A minibinder against 4-amino-4-deoxychorismate lyase from Deferribacterales

A phenylalanine stands out at this site: it lies on a target strand among small polar and hydrophobic neighbors, and a binder strand runs alongside it. The target is 4-amino-4-deoxychorismate lyase from Deferribacterales, possibly one domain of it, and the binder is an 80-residue minibinder. All structures here are computed models, and every effect on binding is a prediction drawn from them, not a measurement.

Target sequence: MCLLIETIKLQNGIFHNLDYHNERLNNSRKNIFKKSEPLDLYSYLREFDYPKKGLFKVRVEYAENFKNTSFVSYTPVTITSLKVVINNNISYYYKYADRKCFQNIITGKNEEAIIIKNGFVTDCTYANLAFSDGKSWFTPNTYLLNGTKRQLYIDRGEIIPVEMRVKDIFHFKKVSLINSMLDLKEVCISTENIRK
Starting binder sequence: GRRRLHIMFHFLQYYDPATGEDLELNVVADVYDNGDIDVEVVDNLNPDRNEPVEGVPDSLLDGLRQVVADDLEDLVRPDR

A model of the two together, with the target as the first chain:
């Protein structure tokens, strides 16, 4: 059985970006399970007596229907460096619970990988990427997975999708990791701290 | 030790090898900084109204502790 997940930020009793998570969940269900009847994350999550204070990672597992949901107290991560990793065979088009495609990407403490596929910049193992030239923010249009936060920032005009090859990385000044738990600029690293 | 994580599972799918049954459980887990994991099976997740499920075998509790332990990295990992 193919299990998918949505990872949702719950902060002081508020679920963040829920409309984007709901849209991705229903698009994945339609494409993988051929289920056109939408599920509603809001109606589902309100059934829980969920935490009203603090920061939690909400992990919703689903297939045709909801399966498991967990609320885990969350401490922000520290990433201070990145390394370039070439992987031309990687595929992660849906947010599968099975993450075996990432298991052979090895990083050090406080280090993440920038994954290059067929010469193009894609993602980290758990985040999308945005690069700044000092004026604007740009995101690779060759993502592995279109993160909900990535799409939010595109829709708001805060990041601009572009074609990005591995050589283009070093023409930018900064890189930020973005995902459901990490906002733009929260984890922000000089491109000088990217190892080849 | 000091509580590091508080985890609430709704509709946890669990295969119990002792009985051969597939179970669907509401579970509350606390993970402590010394590595201890407490689990409790509850009839719902509302702490004002829930009751512990009675007669939960120790083997099931041990299995649930192992599920939490095995999944800790995925449970705490930030995700897109």
């Amino acid at each position: 059985m193919c299990l998918l997940i949505e990872t949702i930020k719950l902060q002081n009793g508020i679920f963040h970006n829920l409309d984007y998570h709901n849209e991705r969940l229903n698009n994945s269900r339609k494409n993988i399970f051929k289920k056109s009847e939408p599920l509603d994350l809001y109606s589902y999550l309100r059934e829980f007596d969920y935490p009203k204070k603090g920061l939690f990672k909400v992990r919703v597992e689903y297939a045709e229907n909801f399966k498991n949901t967990s609320f885990v107290s969350y401490t922000p991560v520290t990433i201070t460096s990145l390394k370039v990793v070439i992987n031309n065979n990687i595929s992660y088009y849906y947010k599968y619970a099975d993450r075996k495609c990432f298991q052979n990407i090895i990083t050090g403490k406080n280090e993440e990988a920038i994954i290059i596929k067929n010469g193009f910049v894609t993602d980290c193992t758990y985040a999308n990427l945005a690069f700044s030239d000092g004026k604007s923010w740009f995101t690779p249009n060759t993502y592995l997975l279109n993160g909900t936060k990535r799409q939010l920032y595109i829709d708001r005009g805060e990041i601009i999708p572009v074609e990005m090859r591995v050589k283009d990385i070093f023409h930018f000044k900064k890189v930020s990791l973005i995902n459901s738990m990490l906002d733009l600029k929260e984890v922000c690293i000089s491109t000088e701290n990217i190892r080849k | 030790g000091r509580r590091r994580l508080h985890i609430m599972f709704h509709f946890l799918q669990y295969y119990d090898p002792a009985t051969g049954e597939d179970l669907e459980l509401n579970v509350v887990a606390d993970v402590y900084d010394n590595g201890d994991i407490d689990v409790e099976v509850v009839d719902n997740l509302n702490p004002d109204r829930n009751e512990p499920v009675e007669g939960v075998p120790d083997s099931l509790l041990d299995g649930l502790r192992q599920v939490v332990a095995d999944d800790l990295e995925d449970l705490v990992r930030p995700d897109r």

The phenylalanine is the target's Phe71, on the strand from Lys67 to Ser73. In the starting model, binder strand residues Ile7 to Gln13 ran along it, with Met8 against Phe71 and Pro51 and Phe9 against Ser70. Binder Asn46, in a loop, touched target Asp49. At the binder's C-terminal end, Leu75 on the helix met target Val72, Asp79 formed a salt bridge with target Lys95, and the last residue, Arg80, formed one with target Asp123. Each variant below was compared with the running best, the best design up to that point.

The first variant paired p.Val76Ile, at the end of the binder's helix, with p.Asp79Tyr in the tail. Predicted affinity was lower, so the running best stayed. Val76 had made only slight contact with target Lys57 and Tyr74, while Asp79 had bonded to Thr7, Lys95 and Ser180. The variant's placement was too uncertain to read new contacts. Loss of the negative charge facing Lys95 may have contributed, but the swaps were not separated.

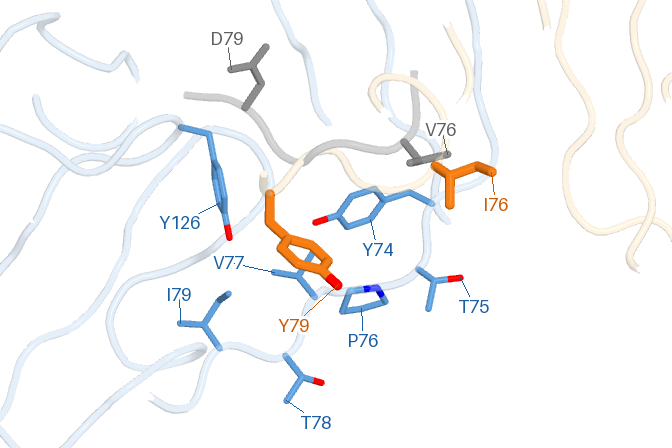
Close-up of p.Val76Ile and p.Asp79Tyr, with old side chains gray, new ones orange and target residues, including Tyr74, Val77 and Tyr126, blue. In every panel, a dashed line is a polar contact in that particular model; the text goes by what most predictions agree on, which may be fewer bonds.

The next variant combined p.Val76Tyr with p.Arg77Gln, just past the helix. Predicted affinity decreased, and neither swap was kept. Arg77 had lain against target Arg99 and Tyr126, with its backbone hydrogen-bonded to Lys57. Glutamine removes a positive charge near that of Arg99, yet this brought no predicted gain. Again the model gave no reliable placement, so the cause stays open.

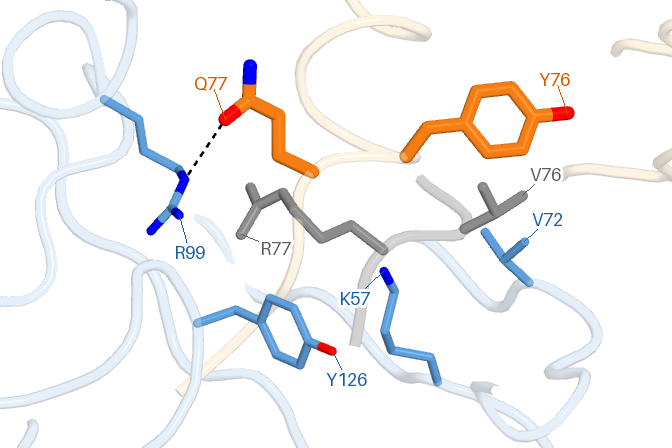
Close-up of p.Val76Tyr and p.Arg77Gln near target residues Lys57, Val72, Arg99 and Tyr126.

A single swap followed on the helix, p.Leu75Phe. Predicted affinity was lower, and Leu75 was retained. Its side chain had rested on target Val72 while its backbone bonded to Lys57. Phenylalanine is also hydrophobic but larger, and may have been too bulky here; the uncertain pose cannot confirm it.

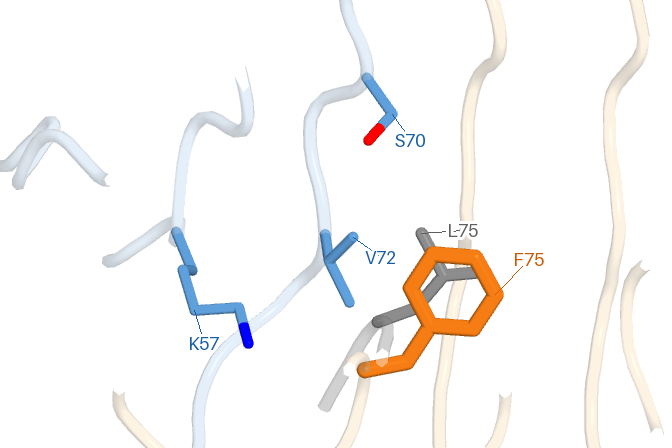
Close-up of p.Leu75Phe near target residues Lys57, Ser70 and Val72.

Then p.Phe9Tyr, on the binder strand, was joined by p.Asn44Ser, in a loop. Predicted affinity was much higher, and this variant became the running best. Phe9 had touched only Ser70; Tyr9 reached target Pro51, Phe56 and Phe71, with a backbone pairing to Phe71. Asn44 had no steady contact, whereas Ser44 hydrogen-bonded to target Asp49. Nearby, Ile7 gained backbone bonds to Ser73. An aromatic ring among hydrophobic neighbors plausibly helped, but the pair alone cannot divide the credit.

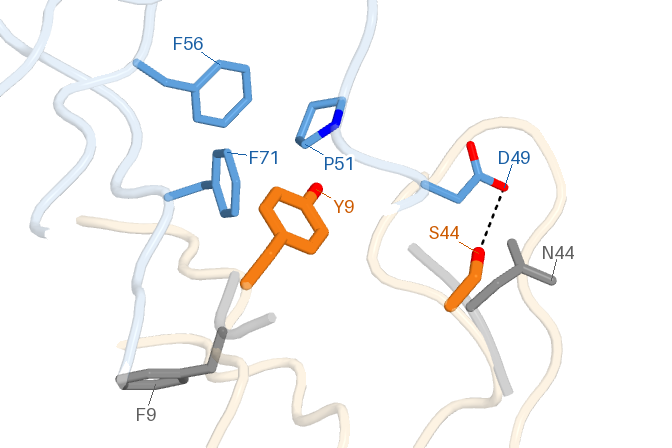
Close-up of p.Phe9Tyr and p.Asn44Ser near target residues Asp49, Pro51, Phe56 and Phe71.

In the binder loop, p.Pro47Leu was tried alone. Predicted affinity was much lower, so Pro47 stayed. The proline had sat against target Pro51; the leucine had no steady contact. Neighboring Ser44 and Leu45 also lost contacts with Asp49, while Asp74 gained a salt bridge with target Arg59. The larger side chain may have fitted this spot poorly.

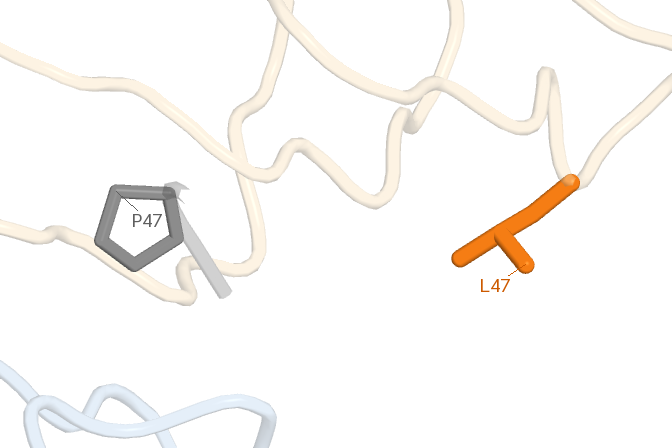
Close-up of p.Pro47Leu, with no target residue close enough to be drawn.

Two strand swaps came next, p.Ile7Leu and p.Leu12Thr. Predicted affinity decreased sharply, and both were dropped. Leu7 touched Val72 but lost the backbone bonds to Ser73 that Ile7 had made. Thr12 gave up Leu12's contact with target Asn68 for bonds to Lys67 and Asn68. Tyr9 also lost Pro51 and Phe56. The strand's contacts had shifted, though which swap was responsible is unknown.

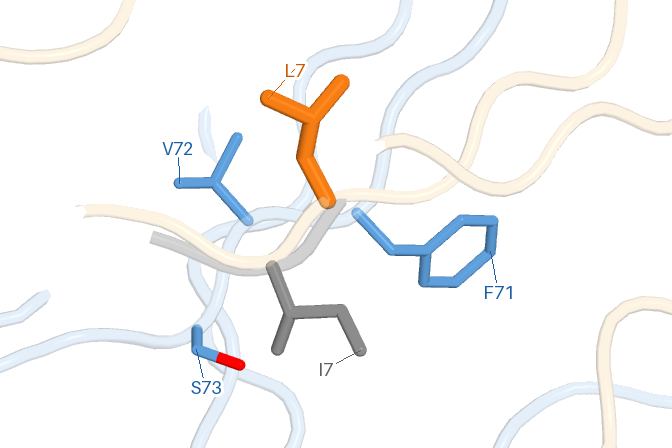
Close-up of p.Ile7Leu near target residues Phe71, Val72 and Ser73.

On the same strand, p.His10Gln was paired with p.Phe11Thr. Predicted affinity was much lower, and the running best was unchanged. Gln10 still touched Ser70 but lost His10's hydrogen bond to it. Phe11 had covered target Phe48 and paired through its backbone with Thr69; Thr11 made only faint contact. Losing an aromatic surface beside Phe48 is a likely part of the cost, but the variant tested both swaps together.

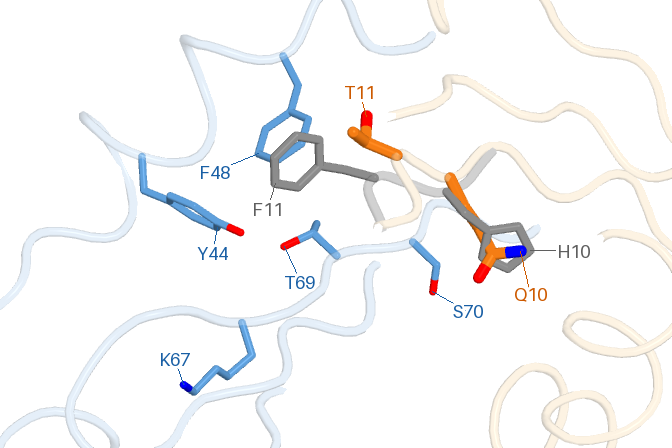
Close-up of p.His10Gln and p.Phe11Thr near target residues Phe48, Thr69 and Ser70.

The following variant joined p.Leu12Thr with p.Asp79His in the tail. Predicted affinity was much lower, and neither swap went forward. Thr12 again bonded to Lys67 in place of Leu12's contact with Asn68. His79 touched Thr7 but lost Asp79's hydrogen bond to it, the contact with Lys95 and the backbone bond to Asn179. Replacing an acid beside a lysine may have hurt, though the strand changed as well.

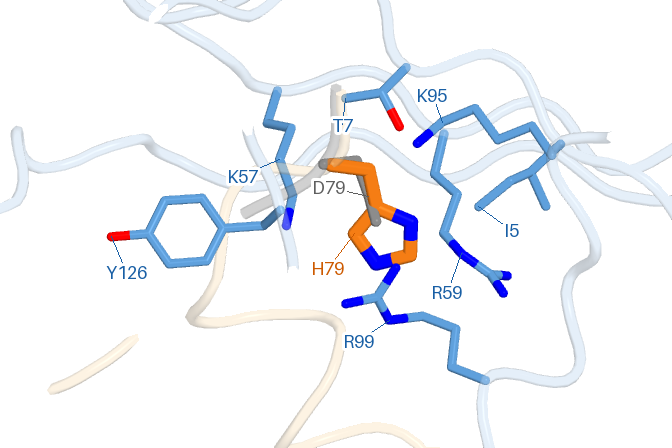
Close-up of p.Asp79His near target residues Thr7, Lys95 and Tyr126.

Next came p.Gln13Met, at the far end of the strand contacts, with p.Asp48Glu in the loop. Predicted affinity fell far below that of the running best, which was kept. Met13 retained the backbone bond to target Asn68 but lost contact with Lys67. Glu48 carries the same charge as Asp48 yet lost the salt bridge with target Lys53. Its extra length may have been a poor fit, but the swaps were not tested apart.

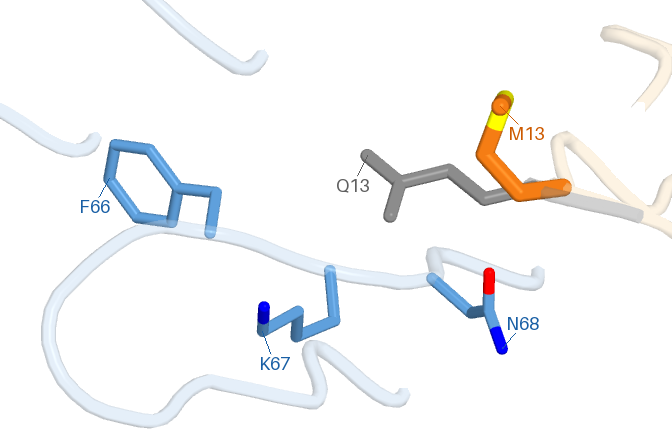
Close-up of p.Gln13Met near target residues Phe66, Lys67 and Asn68.

A milder strand variant held p.Ile7Val and p.His10Leu. Predicted affinity was essentially unchanged, so the running best stayed in place. Val7 kept the backbone bonds to Ser73, which fits its similar shape. Leu10 still touched Ser70 without His10's hydrogen bond, suggesting that this bond matters little, unless one swap masked the other.

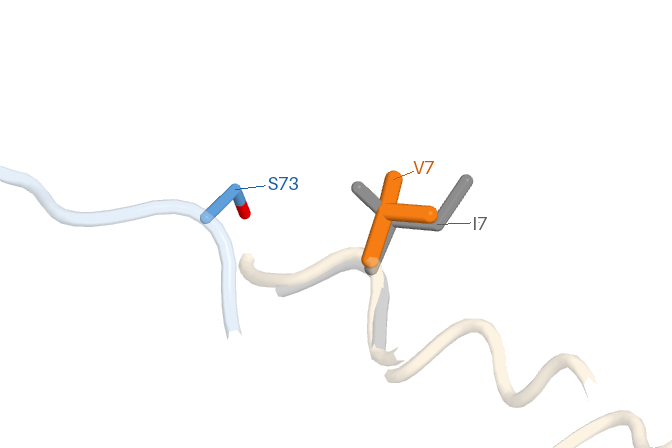
Close-up of p.Ile7Val near target residue Ser73.

Position 9 was then revisited with p.Tyr9Lys alone. Predicted affinity was much lower, and Tyr9 remained. It had lain against Pro51, Phe56 and Phe71; the lysine variant had no dependable pose. A flexible, positively charged chain is probably a poor substitute for an aromatic ring among these hydrophobic residues.

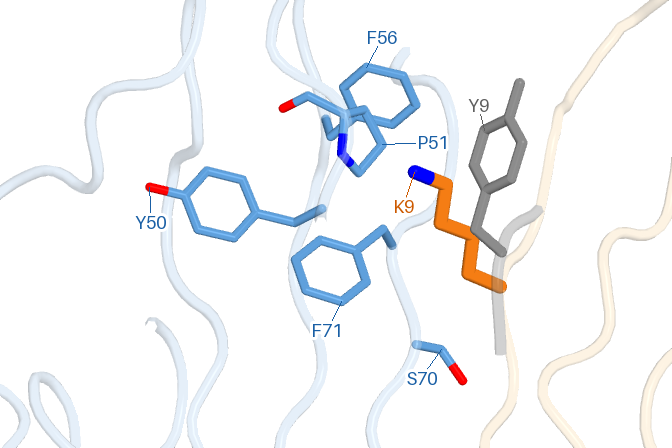
Close-up of p.Tyr9Lys near target residues Pro51, Phe56 and Phe71.

Back in the loop, p.Leu45Tyr was combined with p.Asn46Tyr. Predicted affinity decreased greatly, and both were set aside. Leu45 had touched Phe71 and paired through its backbone with Asp49; Asn46 had hydrogen-bonded to Asp49 and touched Tyr50. Neither tyrosine held a steady contact, and Pro47 and Asp48 lost theirs too. Two large side chains may have been too much for this loop.

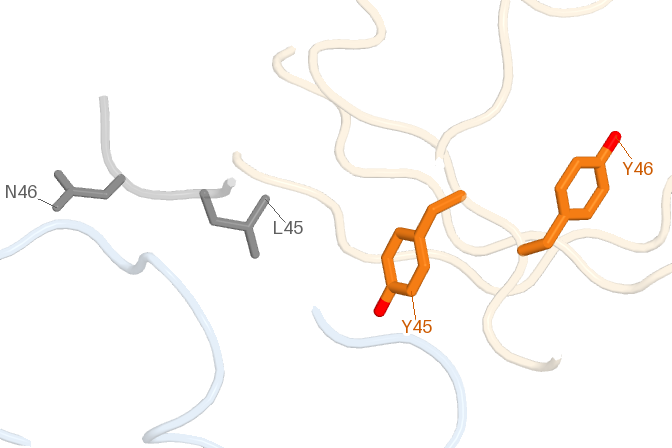
Close-up of p.Leu45Tyr and p.Asn46Tyr, with no target residue close enough to be drawn.

At the neighboring position, p.Pro47Phe was tested by itself. Predicted affinity was much lower, and proline was kept. Like leucine there, Phe47 lost the contact with Pro51 and found no steady replacement, while Ser44 drew away from Asp49. Size is again the likeliest problem.

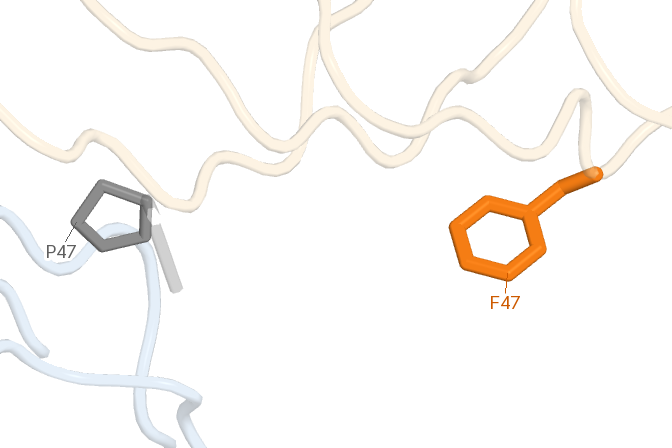
Close-up of p.Pro47Phe, with no target residue close enough to be drawn.

With Ser44 still in place, p.Tyr9Phe restored the starting residue on the strand. Predicted affinity was much lower, so Tyr9 was kept. Phe9 fell back to Ser70, losing Pro51, Phe56 and Phe71, and Met8 moved from Val72 to Pro51. The two residues differ only by a hydroxyl, and the contacts do not show how it exerts its effect. The result does indicate that Ser44 alone cannot sustain the earlier gain.

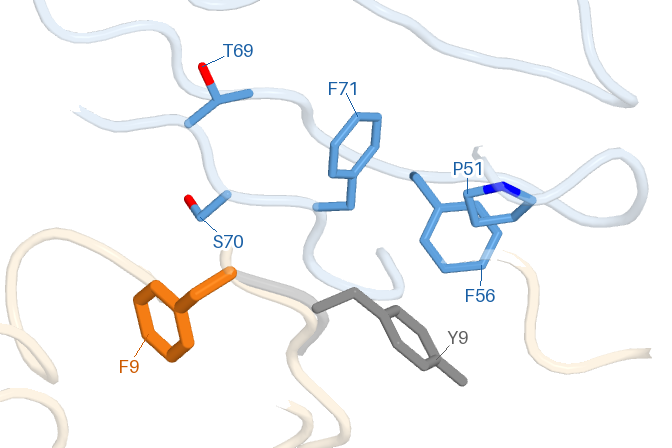
Close-up of p.Tyr9Phe near target residues Pro51, Phe56, Ser70 and Phe71.

The binder's last residue was changed by p.Arg80Phe. Predicted affinity was higher, making this the running best. Arg80 had formed a salt bridge with Asp123 but lay near the like charge of target Arg99. Phe80 gave up the salt bridge, kept the backbone pairing with Tyr126, and added contacts with Tyr92 and Asn128 to those with Tyr126 and Leu145. Its aromatic surface probably suits this partly aromatic, partly hydrophobic patch.

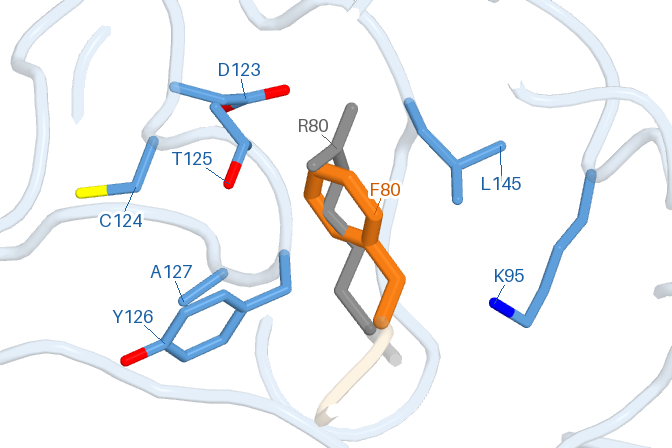
Close-up of p.Arg80Phe near target residues Asp123, Tyr126, Ala127 and Leu145.

Another pair, p.Leu75Thr and p.Pro78Met, spanned the helix and tail. Predicted affinity was lower, and neither was adopted. Thr75 kept the backbone bond to Lys57 but lost Val72, while Met78 added Tyr74 and Leu182 to Pro78's contacts with Val77 and Tyr126. The lost hydrophobic contact may have outweighed those gains.

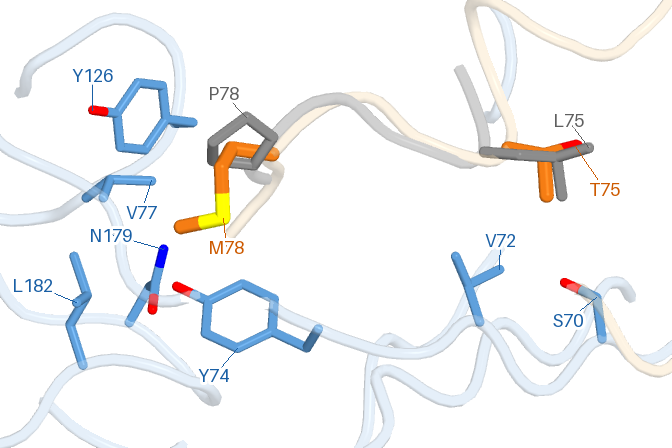
Close-up of p.Leu75Thr and p.Pro78Met near target residues Val72, Tyr74, Tyr126 and Leu182.

On the strand, p.Leu12Tyr was made alone. Predicted affinity was much lower, and Leu12 was kept. Tyr12 made only weak contact with Phe66, Lys67 and Asn68, while Gln13 lost its contacts with Lys67 and Asn68. The bulkier side chain may have disturbed this end of the strand.

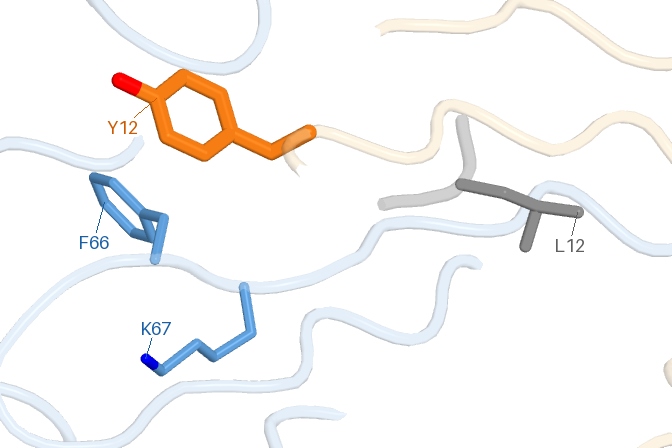
Close-up of p.Leu12Tyr near target residues Phe66 and Lys67.

The overall best was therefore the starting design with p.Phe9Tyr, p.Asn44Ser and p.Arg80Phe. Its predicted affinity was much higher than the start's, and its modelled interface was confident.

Final binder sequence: GRRRLHIMYHFLQYYDPATGEDLELNVVADVYDNGDIDVEVVDSLNPDRNEPVEGVPDSLLDGLRQVVADDLEDLVRPDF

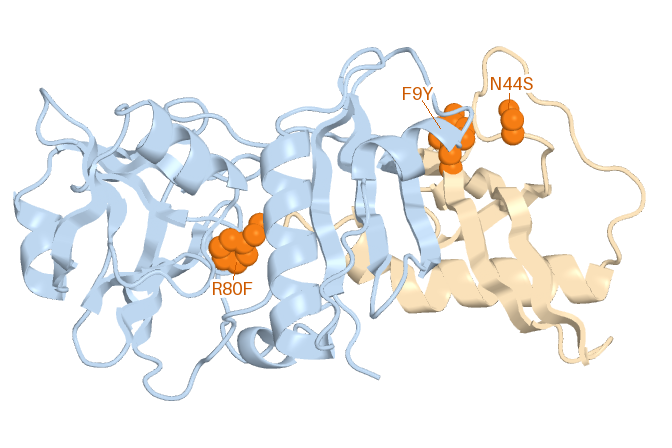
The whole final complex, with the target pale blue, the binder pale orange and the side chains that differ from the start shown as orange spheres.

For this target, the predictions favor a binder strand paired along Lys67 to Ser73, with tyrosine at position 9 against Pro51, Phe56 and Phe71. Phenylalanine and lysine there both fared much worse. Position 7 appears to accept valine as well as isoleucine, and position 10 seems tolerant of leucine. Leucine is favored at 12: tyrosine failed alone, and threonine only in pairs. Phe11 and Gln13 look worth keeping, though their replacements were never isolated.

In the loop, the predictions favor compact proline at 47, since leucine and phenylalanine both did much worse. Leu45, Asn46 and Asp48 are best left alone, with less certainty because each was changed alongside another residue. Ser44 makes a plausible polar contact with Asp49, but its own contribution is unknown.

Toward the C-terminus, leucine at 75 suits Val72 better than phenylalanine, and probably better than threonine. An acid at 79 matches Lys95, though both replacements came in pairs. At 80, an aromatic side chain is favored over arginine, even at the cost of a salt bridge with Asp123. The changes to avoid are bulk at 47 and 12, loss of the tyrosine at 9, and, more tentatively, loss of the acid at 79.